# Fitting a helix and a strand to a SnoaL-like domain

A tryptophan near the start of the target chain sat in a hydrophobic patch, with leucine, isoleucine and tyrosine for company. It belonged to a SnoaL-like domain-containing protein from Actinomycetes, and a 68-residue minibinder was modelled against this patch and the strands beside it. Every structure and outcome here came from a computer model's view of the interface, not from measurement.

Target sequence: MVGFAGLWSRDGIIEFPFATANYPQRVEGRDAIENYLCDYPDLADVQTINDQTVHNTTDPDVVVVEFEVAGVVVRTGRPYQMRYIAVVTARDSEITRYRDYWSPQAAAEAFGGLEEFSAALISGESNA

Starting binder: SPRRRFEFSLDLVDVEEIVRELREIPGVSYEVDRERGILTVEVDSDDPRMINILFLMMVLNRLRKRRR

The two are predicted to dock like this:
């Protein structure tokens, strides 16, 4: 898919600044990021991304995006809805850094306990 | 099969560029609503990763628009 290969810098990074200690703090490198995102549908069936608000920053390479994700938790079949803030840096038309801010409590409530949520992500991959 | 849906503000994207990119993606439809200022993208694809890819494309388009 052109989108995956063309989206991430080779040395791109996803970070999870509000993640608990048992959750990955970051995913480094295009290959690792693509593996992480490839396995995420095994955890969450994302059905909508909406209600975006995009904020400029003083750095032209950086934007902040607020948005809502809704979908279904695959393990339980239950619907979920979470809000996110992403701080995104891009250079040369590729994402170099994506800081993925979400509530660990909301994620634990949606996907089960924090340990189960973290274990699923470590064994496969995911992006909440 | 579930349809995946994405709305993005027209104030935040280069409409001509994003539409050109979207036309090249199978399983994607879009509607530009200039009265509401919204680009709606729907994904009727078997690839469950597609909605994330489309979201990231919009974010990149926004960063390119800002740099122009």
């Amino acid at each position: 898919m052109v989108g995956f290969a063309g989206l991430w810098s080779r040395d791109g990074i996803i970070e999870f600044p509000f993640a608990t200690a048992n959750y990955p703090q970051r995913v480094e490198g295009r290959d690792a990021i693509e593996n992480y995102l490839c396995d995420y549908p095994d955890l969450a069936d994302v059905q909508t991304i909406n209600d975006q608000t995009v904020h400029n920053t003083t750095d032209p390479d950086v934007v902040v995006v607020e948005f809502e994700v809704a979908g279904v938790v695959v393990r339980t079949g239950r619907p979920y809805q979470m809000r996110y803030i992403a701080v995104v840096t891009a250079r040369d038309s590729e994402i170099t850094r994506y800081r993925d801010y979400w509530s660990p409590q909301a994620a634990a409530e949606a996907f089960g306990g924090l340990e189960e949520f973290s274990a699923a992500l470590i064994s496969g991959e995911s992006n909440a | 099969s579930p349809r995946r849906r994405f709305e993005f503000s027209l104030d935040l994207v280069d409409v001509e560029e994003i539409v050109r990119e979207l036309r090249e993606i199978p399983g994607v439809s879009y509607e530009v609503d200039r009265e509401r200022g919204i680009l709606t993208v729907e994904v009727d694809s078997d690839d469950p990763r597609m909605i994330n890819i489309l979201f990231l494309m919009m974010v990149l388009n926004r960063l390119r628009k800002r740099r122009r």

The binder's second helix made most of the initial contacts. Its L56 lay against the tryptophan, target W8, while binder I51, F55, V59, L60 and L63 covered the surrounding surface. Binder R4 and R67 formed salt bridges with target D45 and D61, respectively. Each variant was made by mutating the best design so far.

## 1. R62V

R62V came out far ahead of the starting design in the prediction and was kept. The arginine, in the second helix, had rested against target V54, whereas valine only grazed target V54 and V63. One turn along, binder R66 lost its packing against target T57 but gained contact with target V63 and hydrogen bonds to N56 and the P60 backbone. Removing a long, charged side chain from beside these nonpolar residues may have let the helix settle better.

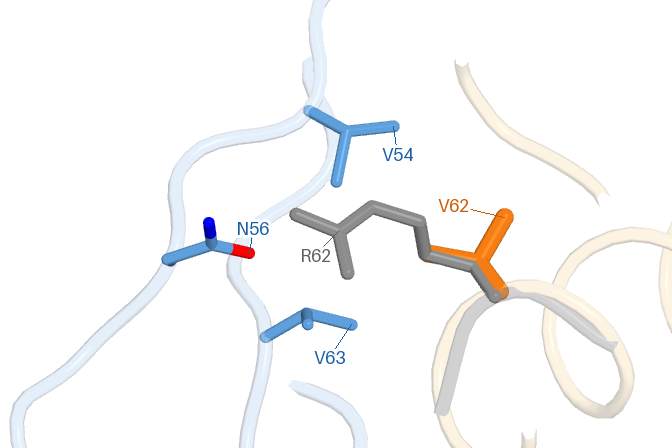
R62V near target V54, N56 and V63, with the old side chain in gray, the new one in orange and target residues in blue. Dashes in these pictures mark polar contacts in a single prediction; the discussion ignores those that don't recur across predictions.

## 2. L56I+L60Y

L56I+L60Y was expected to reduce affinity sharply. Binder L56 had nestled among target F4, L7, W8, I95 and Y98, and L60, a helical turn away, had met target L7, E94 and I95. The variant could not be placed reliably. This patch may need leucine's shape rather than an earlier branch or a bulky ring, though either mutation could have been responsible.

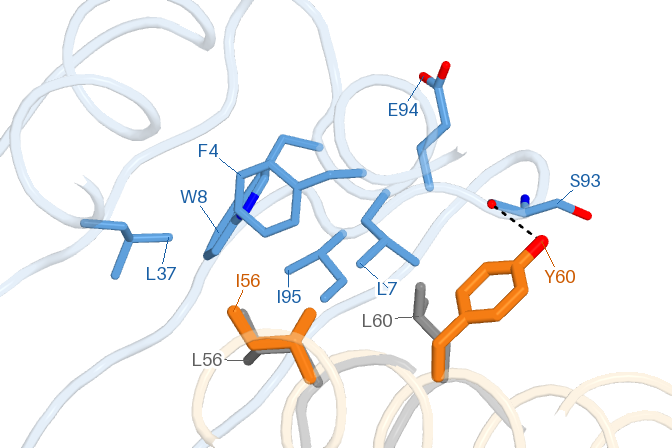
L56I+L60Y with target residues including F4, L7, W8 and I95.

## 3. F55S+R66Q

With F55S+R66Q, the binder came out ahead in the prediction, and both helix mutations were carried forward. F55 had leaned on target I49 and F67; serine instead hydrogen-bonded to target Q52 through both side chain and backbone. Of the arginine's broad network, binder Q66 retained only the bond to the target P60 backbone.

Meanwhile, E7 and S9 in the binder's first strand gained backbone hydrogen bonds to target I49 and Q52, respectively. Losing the bulky ring may have allowed the strands to pair more closely, but neither mutation was tested alone.

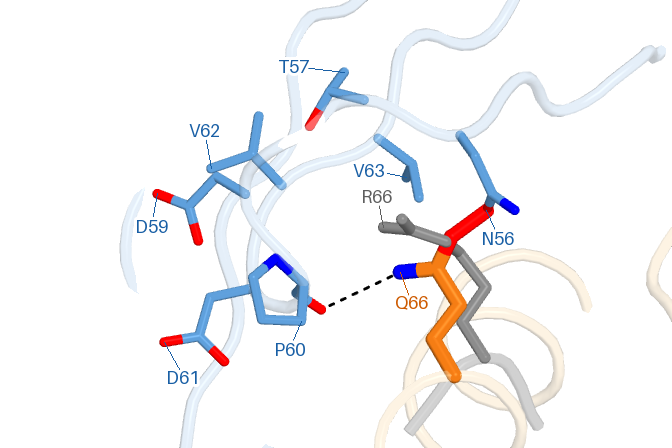
R66Q beside the target stretch from N56 to V63, including P60.

## 4. S9K+I53Y

The prediction put S9K+I53Y far behind the best design so far. Binder S9 had shared a backbone hydrogen bond with target Q52 and touched T53, but lysine hardly reached either. On the helix, tyrosine kept the isoleucine's contact with target F4 and added G3 and L7, while binder Q66 lost its bond to target P60. Looser strand pairing plausibly outweighed the extra packing, although this pair alone could not establish that.

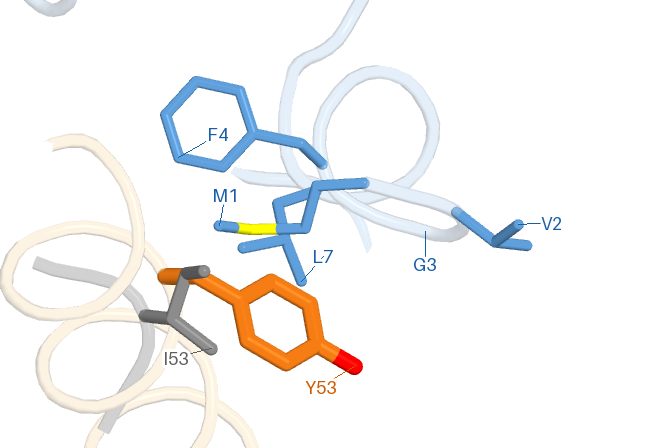
I53Y near target G3, F4 and L7.

## 5. R5Q+F6R

A large drop in affinity was expected from R5Q+F6R. In the binder's first strand, R5 had paired its backbone with target Q47 and I49, and F6 had lain against I49. No dependable bound arrangement emerged for the variant. Placing a charge where a ring had covered a hydrophobic side chain seemed the likelier problem, but the two effects were not separated.

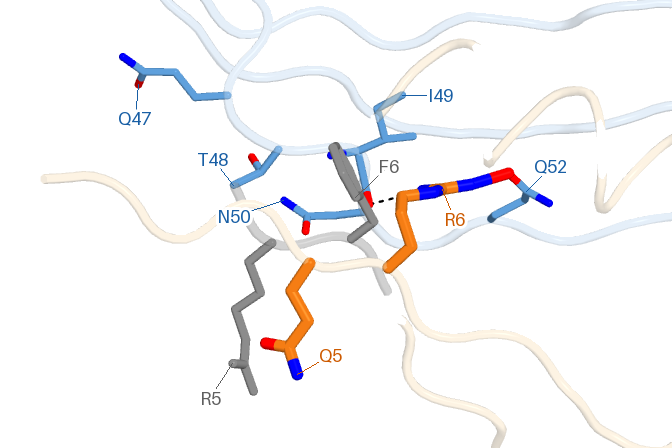
R5Q+F6R alongside target Q47, T48, I49, N50 and Q52.

## 6. S9K

On its own, S9K came out far behind in the prediction. The backbone bond to target Q52 and the contact with T53 disappeared again, and new contacts elsewhere, such as binder L12 against target V54, did not compensate. Lysine was thus enough to cause a large setback without I53Y. Its long side chain may have fitted poorly where the two backbones needed to approach.

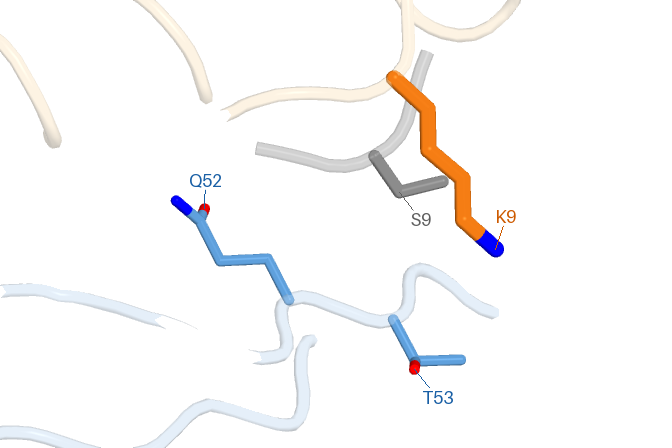
S9K opposite target Q52 and T53.

## 7. D47S

D47S was expected to reduce affinity greatly. This binder loop residue had made no consistent contact with the target, and the variant's position was uncertain, so the contacts did not explain the result. Aspartate just before a helix often stabilizes its first turn, which was one possible role here.

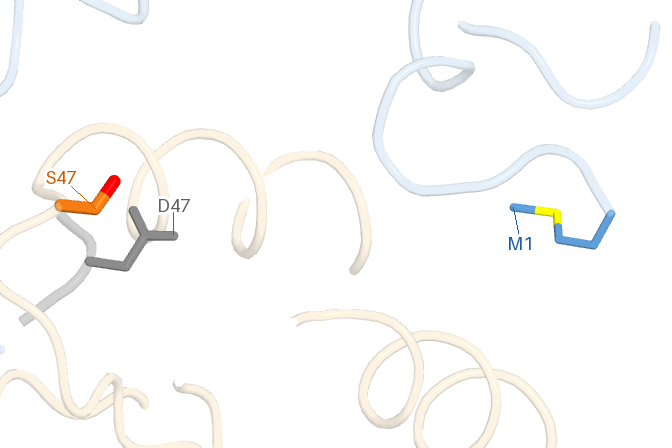
D47S shown with target M1.

## 8. R4N+L56K

R4N+L56K fell far behind in the prediction and yielded no trustworthy complex. On the binder's strand, R4 had formed a salt bridge with target D45, bonded to the V46 backbone and touched Q47. On its helix, L56 had sat among target L7, W8, I95 and Y98. Either change could have been costly: asparagine lacks arginine's reach and charge, while lysine would bring a charge into a hydrophobic pocket.

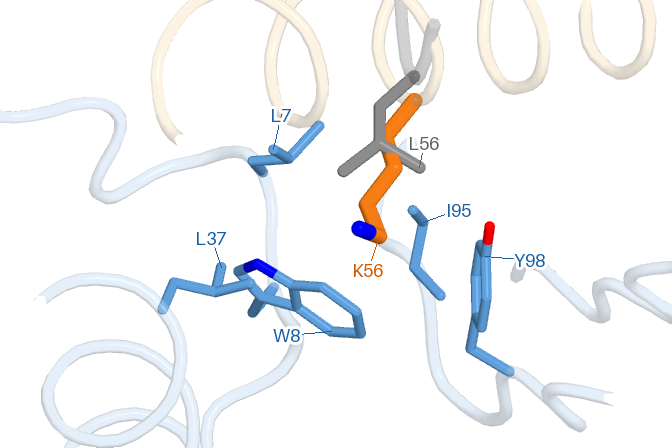
L56K among target L7, W8, L37, I95 and Y98.

## 9. F8V+L63M

For F8V+L63M, the expected loss of affinity was large. Binder F8 had pressed against target Q52 from the first strand, and the smaller valine only brushed it. On the helix, methionine preserved the leucine's contacts with target D61, V62 and V63 and added A90. However, binder V59 lost target V88, and binder Q66 lost its bond to target P60. The missing ring was a reasonable suspect, though a shifted helix may also have contributed.

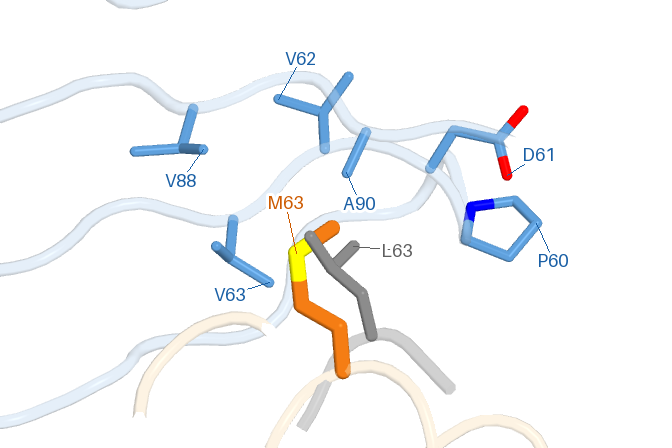
L63M with target residues including D61, V62, V63 and A90.

## 10. F8L

The single mutation F8L landed far behind in the prediction. Leucine still contacted target Q52, as phenylalanine had, and binder R49 even gained a contact with target C38, so the contacts offered no clear explanation. Taken with the valine variant, this suggested that a broad aromatic ring covered Q52, or supported the binder's own fold, better than a smaller aliphatic group.

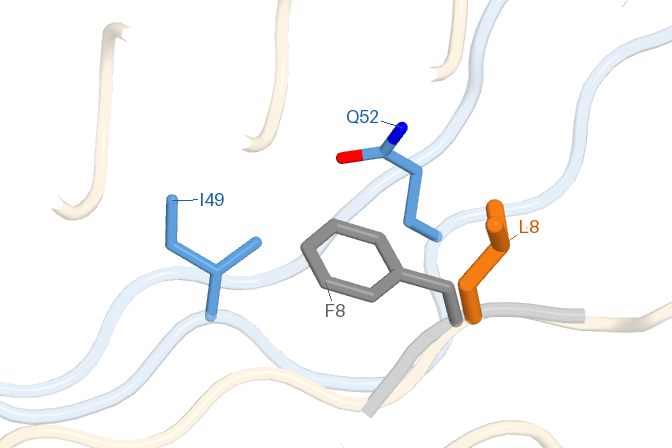
F8L next to target I49 and Q52.

## 11. V62E

V62E was expected to cut affinity substantially. In the best design so far, this helix valine rested on target V54; with glutamate, the model found no convincing placement. A carboxylate is costly to strip of water beside a nonpolar surface. Since valine had also outperformed arginine, the position appeared to prefer a compact hydrophobic side chain to a longer one of either charge.

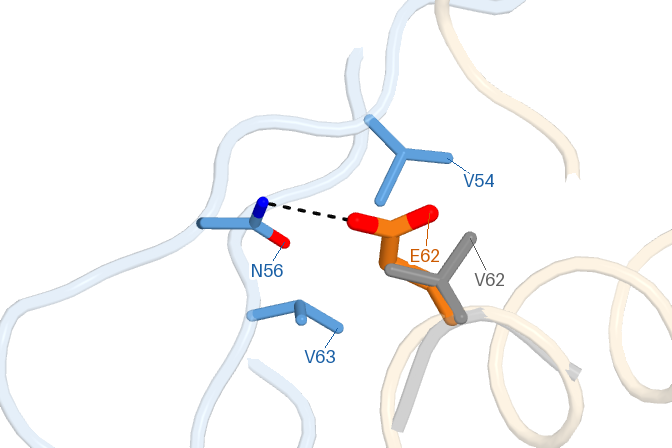
V62E facing target V54, N56 and V63.

## 12. E7A+I53T

E7A+I53T came out about level in the prediction and was not adopted. Alanine maintained the glutamate's backbone hydrogen bonds to target I49 and Q52, and threonine on the helix touched target F4 just as isoleucine had. Unless opposing effects cancelled, binder position 7 contributed mainly through its backbone, and position 53 tolerated a smaller, more polar residue with similar branching.

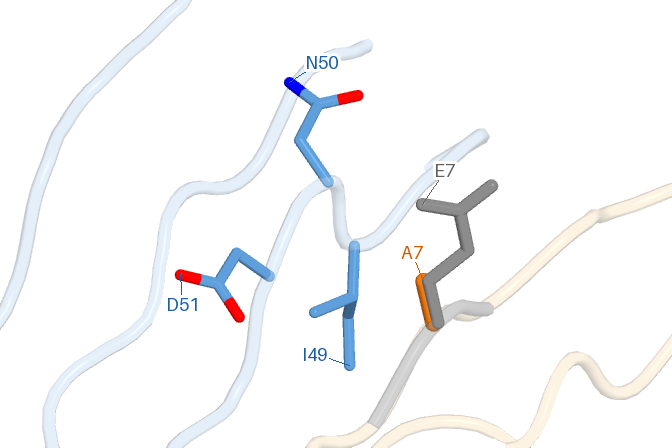
E7A beside target I49, N50 and D51.

## 13. L60I+V62Q

L60I+V62Q trailed the best design so far by a wide margin in the prediction. Binder L60 had contacted target S93 and I95, and binder V62 had contacted target V54. The new complex was too uncertain to interpret. Isoleucine may have altered the helix's fit, and glutamine put a longer polar group where arginine and glutamate had fared poorly, but neither could be singled out.

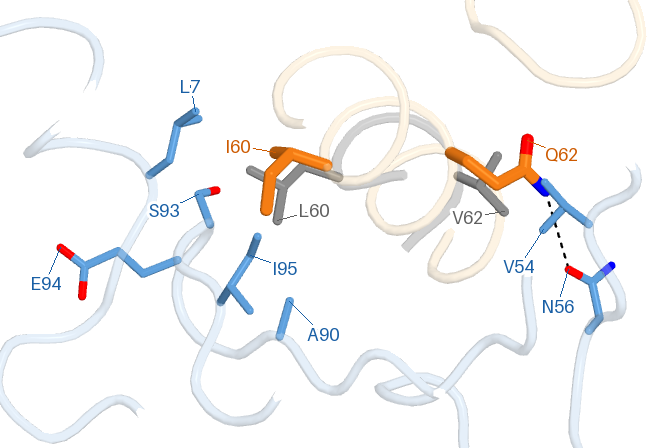
L60I+V62Q with target residues including V54, N56, S93 and I95.

## 14. L63Y+R67Y

Together, L63Y+R67Y were expected to reduce affinity steeply. Near the end of the binder helix, L63 had fitted against target D61, V62 and V63, while R67 had paired with the charge of target D61. No reliable binding geometry was predicted. Tyrosine could not supply that salt bridge, and a ring at position 63 may also have crowded the surface.

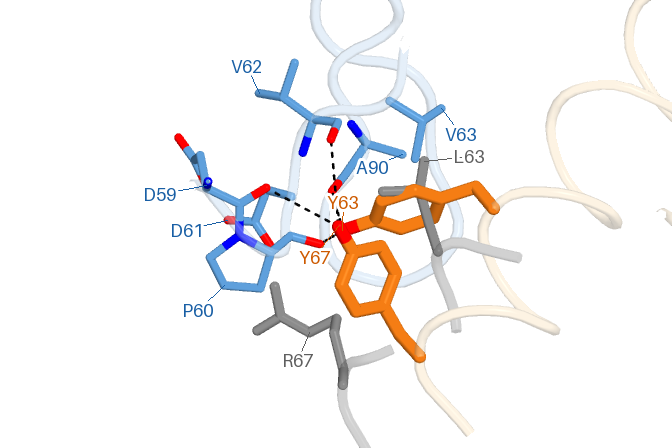
L63Y+R67Y near target D59, P60, D61, V62, V63 and A90.

## 15. V59Y

V59Y came out a long way behind in the prediction. From the middle of the binder helix, valine had touched target V65 and V88. Tyrosine kept V65, lost V88, reached target Y98 and hydrogen-bonded to target Q52. The new bond was no guarantee of a better interface: the large ring may have disturbed a snug fit, or competed with binder S55 for Q52.

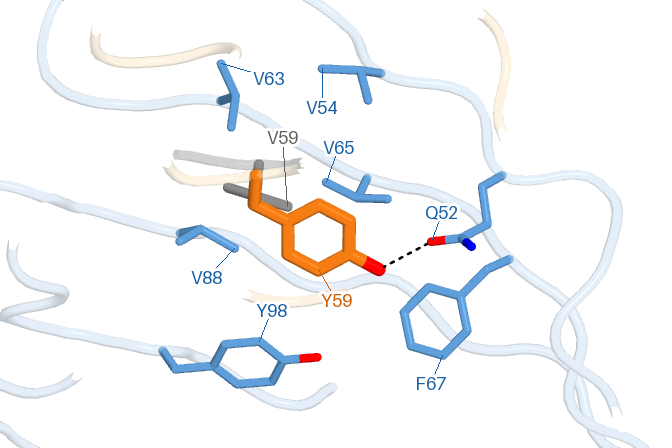
V59Y amid target residues including Q52, V65, V88 and Y98.

## 16. R4W+I25V

Much lower affinity was expected for R4W+I25V, whose placement on the target remained unresolved. Binder R4 had engaged target D45, V46 and Q47, whereas I25, in a binder loop, had no persistent target contact. Like asparagine earlier, tryptophan could not form the salt bridge to D45. That pointed toward the arginine, though both replacements came with a second mutation, and I25V might have affected the fold.

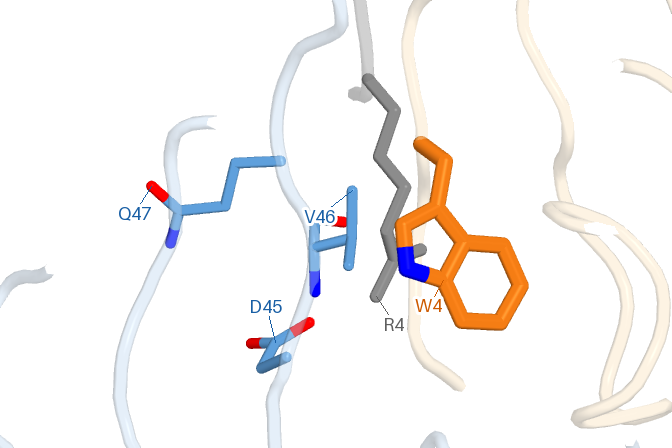
R4W alongside target D45, V46 and Q47.

## The best design and what the target wants

The overall best design carried F55S+R62V+R66Q. It came out far ahead of the start in the prediction, with a confidently modelled interface.

Final binder: SPRRRFEFSLDLVDVEEIVRELREIPGVSYEVDRERGILTVEVDSDDPRMINILSLMMVLNVLRKQRR

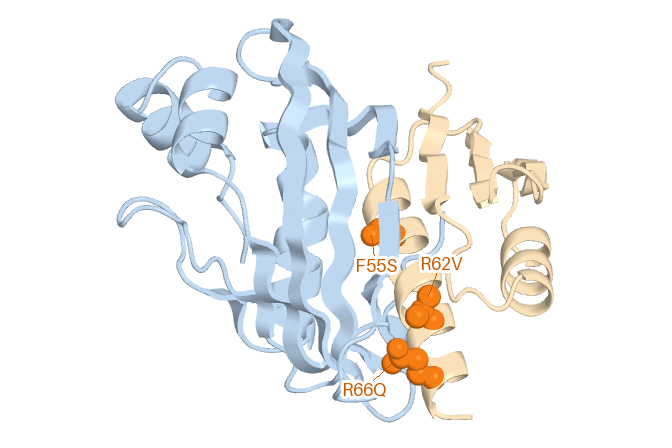
The final complex, with the target in pale blue, the binder in pale orange and side chains that differ from the start as orange spheres.

The predictions favored a helix with modestly sized hydrophobic side chains: binder L56 in the pocket around target W8, V59 against target V65 and V88, L60 against target I95, and L63 against target V62 and V63. Binder position 62 did best with a compact, nonpolar valine beside target V54. A serine at 55, hydrogen-bonded to target Q52, was favored in combination with glutamine at 66.

They also favored a binder strand paired backbone to backbone with target Q47, I49 and Q52, carrying phenylalanine at 8, a small serine at 9 and probably a hydrophobic ring at 6. The best design kept arginines at 4 and 67 opposite target D45 and D61, as well as its own loop residue D47. Binder positions 7 and 53 looked more forgiving.

The changes to avoid, as far as the predictions went, were charges or bulky rings on the helix's hydrophobic face and substitutions that loosened the strand pairing. Extra contacts did not by themselves make a better design.